The target was a polymerase nucleotidyl transferase domain-containing protein from the Parcubacteria group, possibly a single domain of it.

Target sequence: MTLEELKYKTESVFDKYPIKYAGVFGSFARGEEKSDSDVDIMIDYYRPFSLLDLIGLENNLKDLLQKKVDVVTENGASKYMKPNMLRDLKVFYGSR

Starting nanobody binder, numbered sequentially rather than by an antibody scheme: EVQLVESGGGLVQAGGSLRLSCVASGITIEKRVLAWYRQPPGNERDWVATITELGTDYADSVKGRFTVSRDNAKNTLYLQMNSLEPEDTATYYCWDYKNKIWGQGTLVTVSS

In silico complex, binder last:
């Protein structure tokens, strides 16, 4: 699955929420993904955006992509891990 | 071309009511994430209210007084403002999160 396919498939899900941006990181962003690899997505958002919205967004993406999807918020990312995540980040929805 | 056009601003006495409209073109507002912001004179834009497919949310300062709604047939977002206070004086803007587009704004002045 290419980044353009990811963008095309997921746009309608992100459009339901006040999302500032969404980007991939990890193996998918580095082009090292396997067929069973997780899709690691970082988002930022505008209020309102609750924990229930995050769970709903993640579940909708899992159902849509038929893959393991992990969604992390920019502010919720570990301060020790975030520099690596941001270095690999490829934005496919909105803009940082 | 996506455009948002606000209207309905004006002068109103404290305690009064006013309804603002934001007419959209180039997008369909049904289920879309849209917001109202306001800019008091000499200040930055402040978030007022957001509507999503799942519900609405409001800034603490306007809760219980302001209501955001939409009319899908008219492609229009509304802000009903009740119990207006002088501190509500501002230029009010609607905002489309997806295209990051502002309207031109409509001025609301609340006199004591």
């Amino acid at each position: 699955m290419t980044l353009e396919e990811l963008k095309y498939k997921t746009e309608s899900v992100f459009d339901k929420y006040p999302i500032k941006y969404a980007g991939v990181f990890g193996s998918f962003a580095r082009g090292e993904e396997k067929s069973d690899s997780d899709v690691d997505i970082m988002i930022d958002y505008y209020r309102p955006f609750s924990l229930l919205d995050l769970i709903g967004l993640e579940n909708n993406l899992k159902d849509l992509l038929q893959k393991k999807v992990d969604v992390v918020t920019e502010n919720g990312a570990s301060k020790y891990m975030k520099p690596n995540m941001l270095r690999d980040l490829k934005v496919f929805y909105g803009s940082r | 071309e996506v455009q948002l056009v606000e209207s309905g601003g004006g002068l109103v006495q404290a305690g009064g009511s006013l309804r603002l409209s934001c007419v959209a073109s180039g997008i369909t507002i049904e289920k879309r994430v849209l917001a109202w912001y306001r800019q008091p004179p000499g200040n930055e834009r402040d978030w007022v209210a957001t509507i999503t497919e799942l519900g609405t949310d409001y800034a603490d300062s306007v809760k219980g007084r302001f209501t955001v709604s939409r009319d899908n047939a008219k492609n229009t977002l509304y802000l009903q403002m009740n119990s207006l206070e002088p501190e509500d004086t501002a230029t009010y803007y609607c905002w489309d999160y997806k295209n990051k587009i502002w309207g031109q704004g409509t001025l609301v002045t609340v006199s004591s």

All structures and binding effects described here were computed, and only experiments could confirm them.

The first variant carried p.Tyr97Arg in the binder's CDR3, where the tyrosine had rested against target Pro18 and Tyr46 and hydrogen-bonded to the backbone of target Arg47. The replacement could be called a predicted loss for binding, and the starting design remained the current lead. The variant could not be placed reliably on the target, perhaps because a flexible, charged side chain was a poor substitute for a ring lying against other rings.

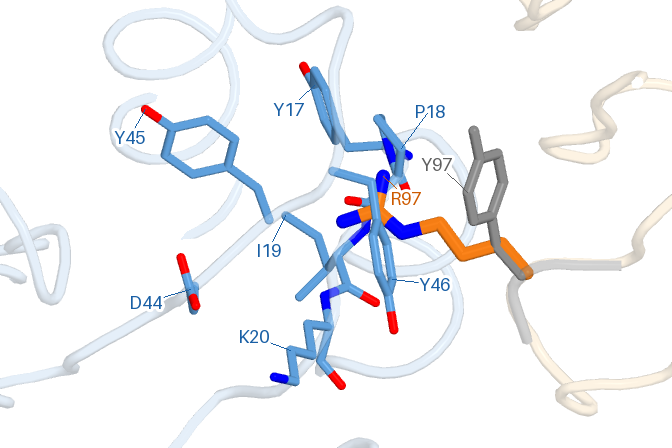
Binder p.Tyr97Arg overlaid on the earlier pose near target Pro18 and Tyr46, with the old side chain gray, the new one orange and target residues blue. In every panel, a dashed line is a polar contact in that particular model; only those that persist from model to model count as bonds in the text.

The second variant combined p.Val33Ala in CDR1, p.Leu54Glu in CDR2 and p.Lys100Arg in CDR3. Val33 had touched target Lys16, Tyr17 and Pro18, Leu54 had touched Tyr17, and Lys100 had hydrogen-bonded to the target backbone at Lys20 and Ser95. With these replacements in place, the binder was predicted to outbind the current lead, and all three were carried forward.

Ala33 made a backbone-to-backbone hydrogen bond with target Asp15, Glu54 hydrogen-bonded to target Tyr17 and reached Leu52, and Arg100 added hydrogen bonds to target Tyr46 and Ser95. Binder Arg32 gained a salt bridge to Asp15, while binder Lys31 came against the like-charged target Lys16. The smaller alanine may have let CDR1 approach more closely, although credit could not be divided among the replacements.

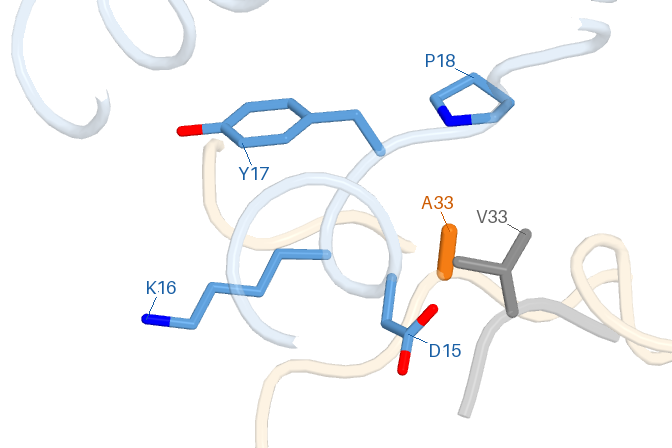
Binder p.Val33Ala beside target Asp15, Lys16, Tyr17 and Pro18.

Next came p.Arg32Asn, p.Ala33Ile, p.Glu54Lys and p.Arg100Lys. Arg32 and Ala33 had bonded to target Asp15, Glu54 to target Tyr17, and Arg100 to target Lys20, Tyr46 and Ser95. The sequence containing these replacements was predicted to bind far more loosely than the current lead. No dependable complex emerged, and with so many polar contacts altered together, no single cause could be identified.

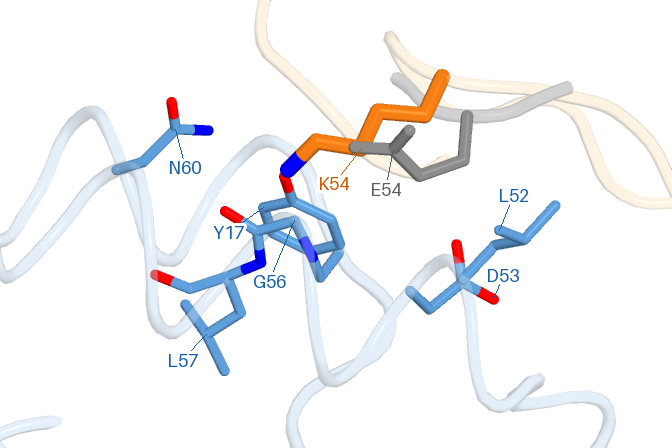
Binder p.Glu54Lys overlaid on the earlier pose near target Tyr17, Leu52 and Asp53.

The replacement p.Glu54Leu restored the original residue where glutamate had hydrogen-bonded to target Tyr17 and touched Leu52. Through this change, predicted affinity fell. Leucine lay against target Tyr17 and Asp53 but could not supply the hydrogen bond. Binder Thr52 also lost contacts with target Pro18 and Asp53, and binder Glu53 lost its backbone bond to target Lys16, suggesting that Glu54 helped seat the whole CDR2 loop.

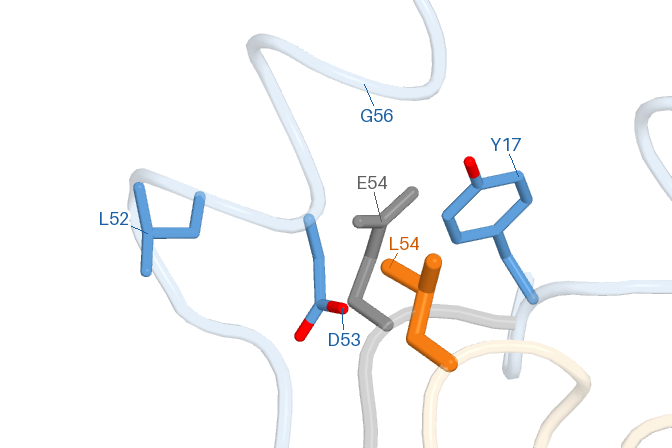
Binder p.Glu54Leu beside target Tyr17, Leu52 and Asp53.

In p.Ala33Asp, an acid replaced the alanine that had bonded to the backbone of target Asp15 and nestled against Tyr17 and Pro18. This counted as a large predicted loss. The modelling found no convincing binding arrangement; a carboxylate was probably costly to bury in this close space, particularly beside the acidic Asp15.

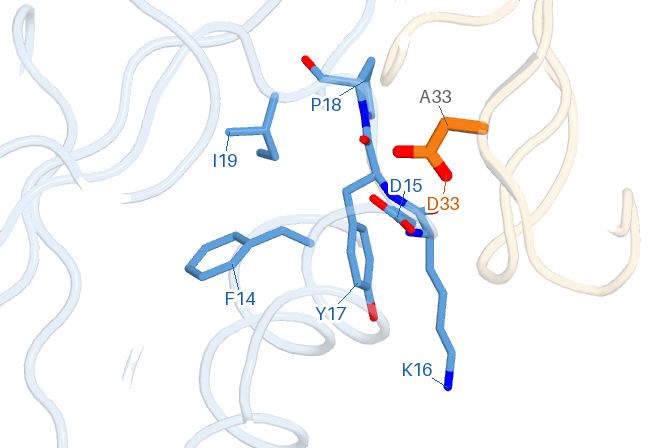
Binder p.Ala33Asp overlaid on the earlier pose near target Asp15, Tyr17 and Pro18.

The next variant, p.Arg100Tyr, changed the arginine that had hydrogen-bonded to target Lys20, Tyr46 and Ser95. With tyrosine in place, the binder was expected to fall far short of the current lead. Its position on the target was uncertain. A rigid ring with one hydroxyl presumably could not reach backbone carbonyls as a long, flexible, positively charged donor could.

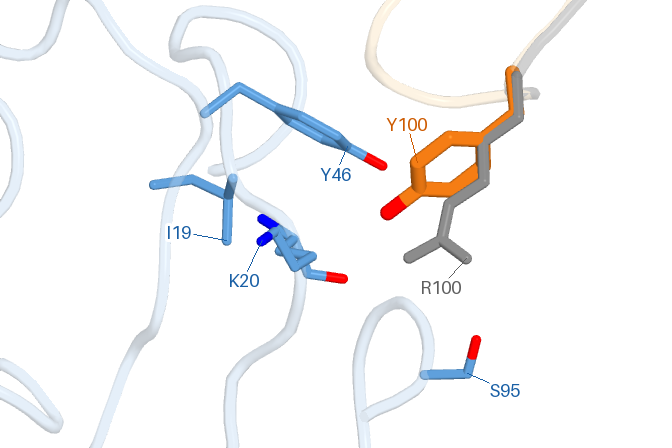
Binder p.Arg100Tyr overlaid on the earlier pose near target Lys20, Tyr46 and Ser95.

The replacement p.Arg32Glu reversed the charge of the CDR1 residue that had formed a salt bridge with target Asp15. The resulting sequence bound far more loosely in the calculations. No reliable structure of the complex was obtained, but repulsion between the new glutamate and Asp15 was a plausible cause.

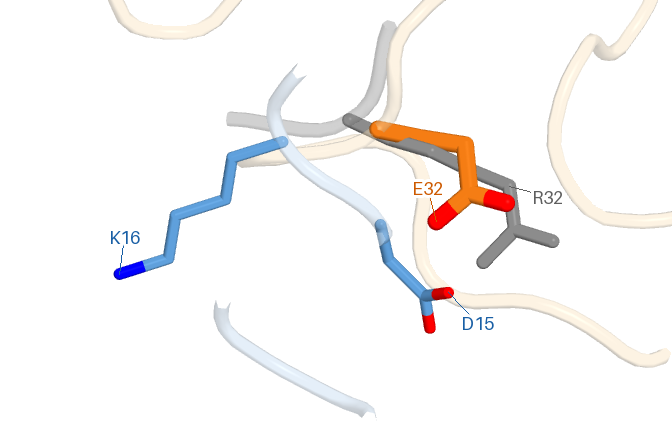
Binder p.Arg32Glu overlaid on the earlier pose near target Asp15 and Lys16.

In CDR2, p.Glu53Ala shortened a residue that had touched target Lys16 and Tyr17, holding Lys16 by both a salt bridge and a backbone-to-backbone hydrogen bond. With this modification, computed affinity rose, and the variant became the current lead. Ala53 kept the backbone bond and the packing, while binder Thr52 gained packing against target Asp53. The salt bridge had apparently been dispensable, perhaps because it did not repay the cost of stripping water from the glutamate.

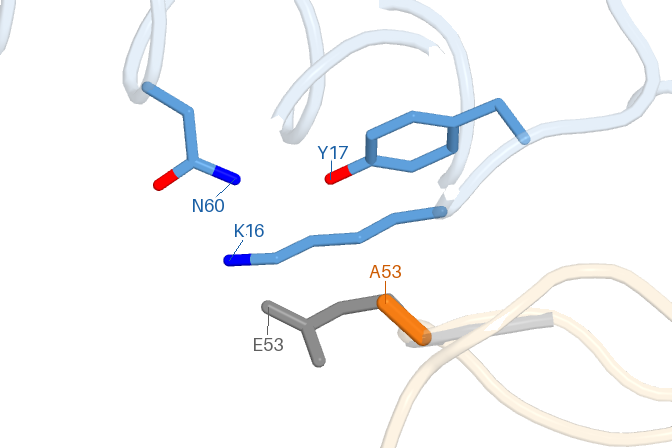
Binder p.Glu53Ala beside target Lys16, Tyr17 and Asn60.

The following variant joined p.Thr28Leu and p.Arg32Val in CDR1 with p.Thr52Ala and p.Asp57Thr in CDR2. Thr28 had made no consistent contact, Arg32 had paired with target Asp15, Thr52 had touched target Pro18 and hydrogen-bonded to Asp53, and Asp57 had lain against target Pro48. The combination was a predicted winner and became the current lead.

Leu28 made no consistent contact either, and the other new residues only grazed the target. Binder Ala33 gained packing against target Lys16, binder Lys31 drew back from that like charge, and binder Thr50 eased off target Pro48. Relief of repulsion may have outweighed the lost bonds, but the contacts explained the gain only in part, and no replacement was tested alone.

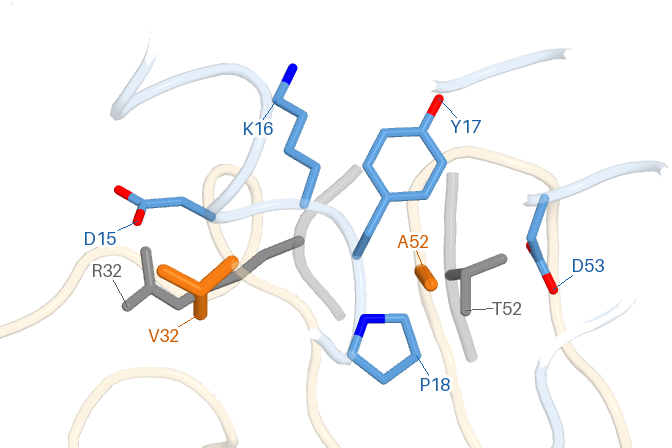
Binder p.Thr52Ala and p.Arg32Val beside target Asp15, Lys16, Pro18 and Asp53.

The replacement p.Tyr97Gly removed the side chain that had rested on target Pro18 and Tyr46. With glycine in place, the binder was predicted to underperform the current lead by a wide margin. Gly97 made a backbone hydrogen bond to Tyr46, but the ring packing vanished, as did the contacts of binder Ala33 with target Lys16 and binder Arg100 with target Lys20. The tyrosine seemed to support the interface beyond its own site.

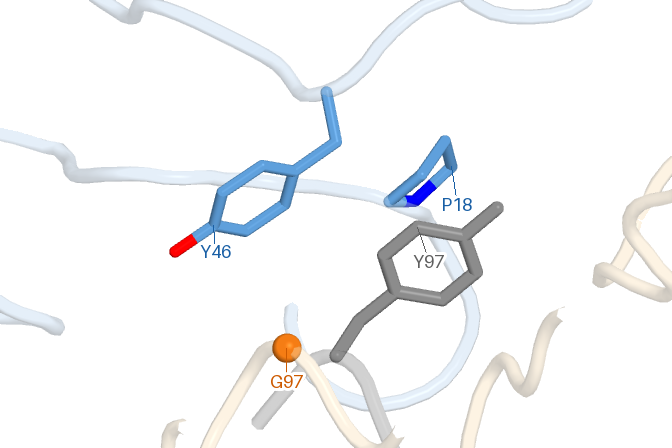
Binder p.Tyr97Gly beside target Pro18 and Tyr46.

At the neighboring position, p.Lys98Trp replaced a lysine that had formed salt bridges with target Glu11 and Asp15. The sequence containing tryptophan was modelled as binding far more weakly. It had no well-defined placement, probably because a bulky, neutral ring could not complement this acidic patch on the target helix.

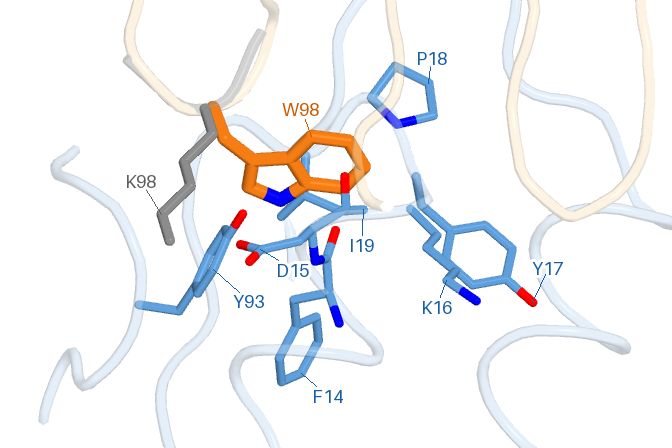
Binder p.Lys98Trp overlaid on the earlier pose near target Phe14, Asp15 and Tyr93.

Another variant combined p.Lys31Arg, p.Ala53Val and p.Tyr97Phe. Lys31 had brushed target Asp15 and Lys16, Ala53 had held target Lys16 and Tyr17, and Tyr97 had covered target Pro18 and Tyr46. Through these changes, predicted affinity fell sharply. Each new residue kept its predecessor's contacts, and only the packing of binder Ala33 against Lys16 disappeared. The contacts did not explain so large a decline.

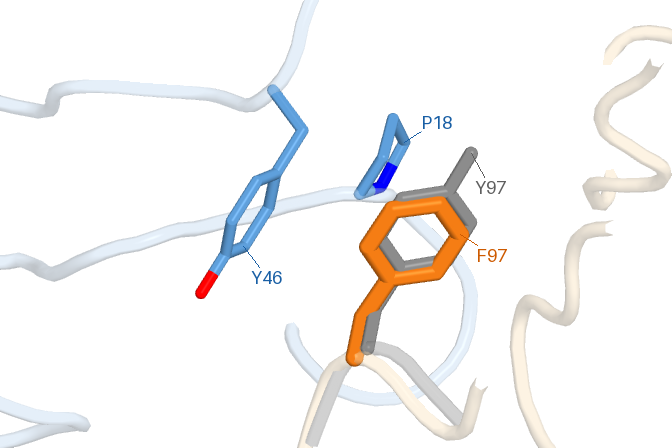
Binder p.Tyr97Phe beside target Pro18 and Tyr46.

The replacements p.Ala33Gly, p.Ala52Val and p.Trp95Phe came together. Ala33 had bonded to target Asp15 and touched Lys16 and Tyr17, Ala52 had skimmed target Lys16 and Pro18, and Trp95 in CDR3 had leaned on target Tyr46. The set amounted to a heavy predicted loss. Gly33 kept only the backbone bond, Val52 pressed against Tyr17 and Pro18, and Phe95 still met Tyr46. The missing methyl at 33, extra bulk at 52 or smaller ring at 95 could each have contributed.

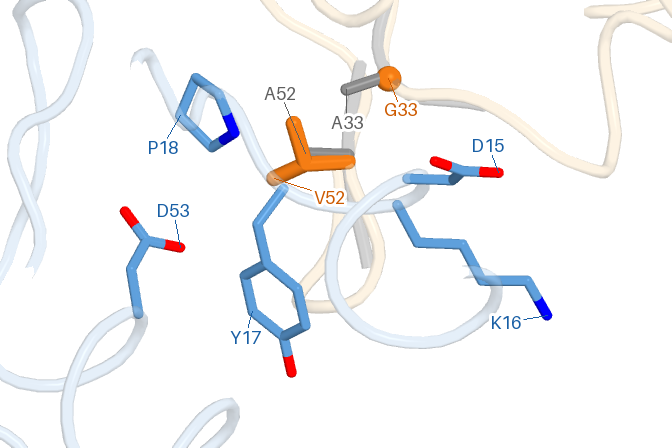
Binder p.Ala33Gly and p.Ala52Val beside target Asp15, Lys16, Tyr17 and Pro18.

Next, p.Lys31Arg and p.Val32Gly, at positions in light contact with target Asp15 and Lys16, accompanied p.Tyr97Val, at the ring lying on target Pro18 and Tyr46. With these in place, the binder was expected to trail the current lead badly. No trustworthy complex was found. Loss of the ring was a reasonable suspect, given the earlier single replacements at 97, though the CDR1 changes could also have mattered.

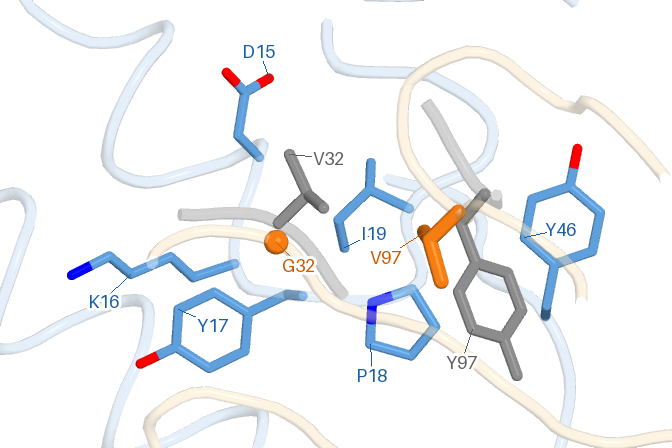
Binder p.Tyr97Val and p.Val32Gly overlaid on the earlier pose near target Asp15, Pro18 and Tyr46.

A further variant carried p.Ala33Pro, p.Thr50Asn, p.Tyr97Arg and p.Arg100Met. On the target, the old residues had respectively bonded to Asp15, grazed Pro48, covered Pro18 and Tyr46, and bonded to Lys20, Tyr46 and Ser95. This sequence was predicted to bind much more loosely. Its contacts could not be assigned, but proline lacks a backbone NH and methionine lacks arginine's donors, so lost hydrogen bonds may have compounded the loss of the ring.

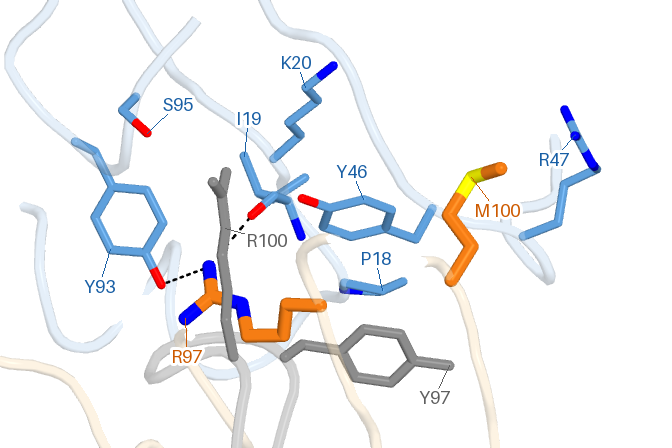
Binder p.Tyr97Arg and p.Arg100Met with target Pro18, Lys20, Tyr46 and Ser95.

The single replacement p.Ala52Trp enlarged a CDR2 residue that had only skimmed target Lys16 and Pro18. With this change, computed affinity dropped steeply. Trp52 lay against target Tyr17, Pro18 and Asp53, but binder Ala33 lost its packing with Lys16, and binder Glu54 lost its packing with target Leu52 and Asp53. The large ring probably made its own contacts by wedging its neighbors away.

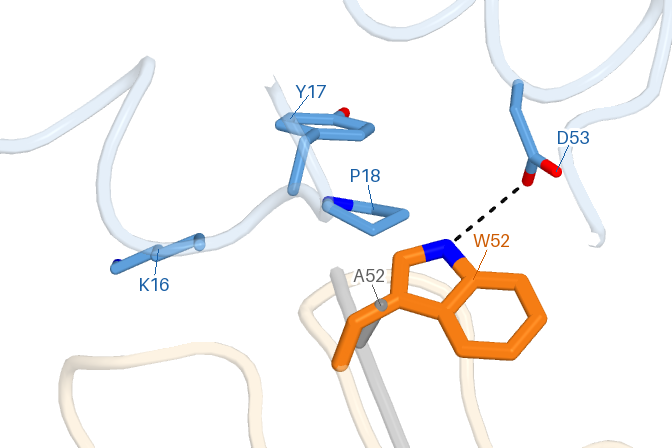
Binder p.Ala52Trp beside target Lys16, Tyr17, Pro18 and Asp53.

Then came p.Val32Asp, p.Glu54His and p.Trp95Tyr. Val32 had brushed target Asp15 and Lys16, Glu54 had bonded to target Tyr17 and touched Leu52 and Asp53, and Trp95 had met target Tyr46. The trio was a predicted loser by a large margin. Its binding geometry remained unresolved. An acid at 32 may again have repelled Asp15, although that effect was not isolated here.

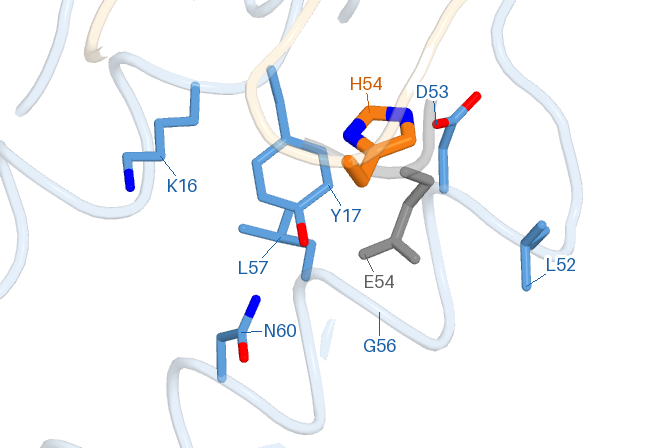
Binder p.Glu54His overlaid on the earlier pose near target Tyr17, Leu52 and Asp53.

Another combination comprised p.Lys31Glu, p.Thr50Asp and p.Arg100Leu. Lys31 had lightly touched target Asp15 and Lys16, Thr50 had grazed target Pro48, and Arg100 had bonded to target Lys20, Tyr46 and Ser95. With these replacements, the binder was predicted to perform far below the current lead. It could not be positioned with confidence. Leucine's inability to form side-chain hydrogen bonds offered one explanation, and the added negative charge another.

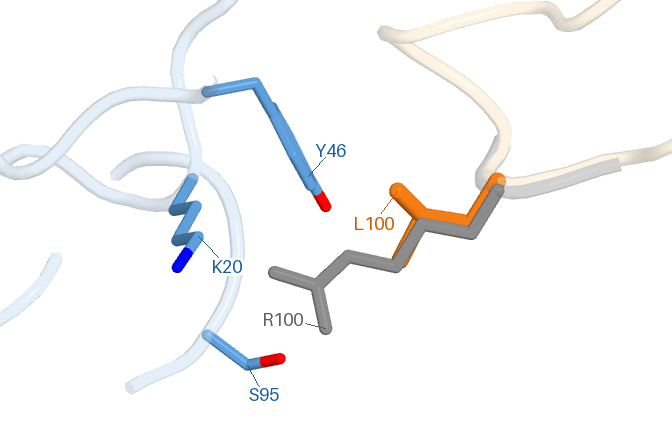
Binder p.Arg100Leu overlaid on the earlier pose near target Lys20, Tyr46 and Ser95.

The next variant contained p.Val32Ile, p.Ala52Ser, p.Glu54Gly and p.Asn99His. Val32 and Ala52 had made glancing contacts around target Lys16, Glu54 had engaged target Tyr17, Leu52 and Asp53, and Asn99 in CDR3 had lacked a consistent partner. The sequence was predicted to bind more loosely, and the current lead was retained. Ile32, Ser52 and Gly54 touched the target only faintly, His99 found no partner, and binder Ala33 lost its packing with Lys16. Removal of the glutamate likely contributed, in keeping with p.Glu54Leu.

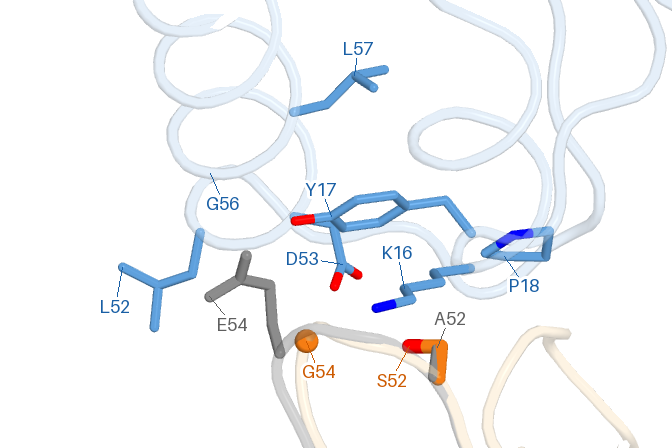
Binder p.Glu54Gly and p.Ala52Ser beside target Tyr17, Pro18, Leu52 and Asp53.

The best design overall thus carried p.Thr28Leu, p.Arg32Val, p.Val33Ala, p.Thr52Ala, p.Glu53Ala, p.Leu54Glu, p.Asp57Thr and p.Lys100Arg. It was predicted to bind far better than the starting nanobody, through a confidently modelled interface.

Final sequence: EVQLVESGGGLVQAGGSLRLSCVASGILIEKVALAWYRQPPGNERDWVATIAAEGTTYADSVKGRFTVSRDNAKNTLYLQMNSLEPEDTATYYCWDYKNRIWGQGTLVTVSS

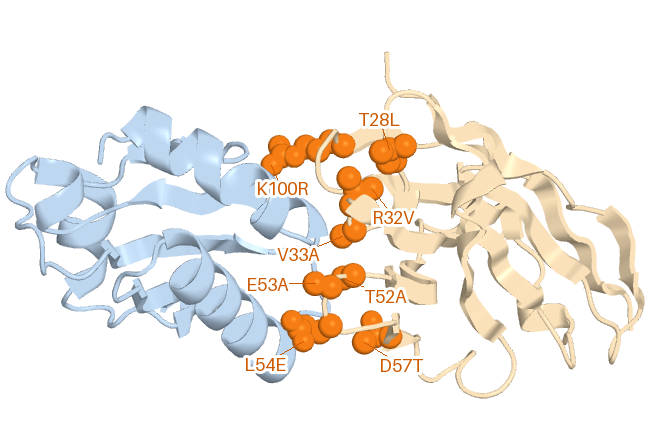
The final complex, with the target pale blue, the binder pale orange and side chains differing from the start shown as orange spheres.

Taken together, the predictions favored a binder that fitted closely along target Asp15 to Pro18, with alanines at binder positions 33 and 53 making backbone hydrogen bonds and a glutamate at 54 bonding to target Tyr17. In CDR3 they favored tyrosine at 97 against target Pro18 and Tyr46, a positive lysine at 98 facing target Glu11 and Asp15, and arginine at 100 donating hydrogen bonds to target Lys20, Tyr46 and Ser95. Binder Trp95 and framework Trp47 added aromatic packing against target Tyr46 and Pro48, respectively, although neither was tested alone.

The predictions disfavored acids at binder positions 32 and 33, a large ring at 52, leucine at 54, loss of the ring at 97, and aromatic substitutes for the basic residues at 98 and 100. Salt bridges from positions 32 and 53 were not required, and close backbone contact appeared to matter more along that part of the target.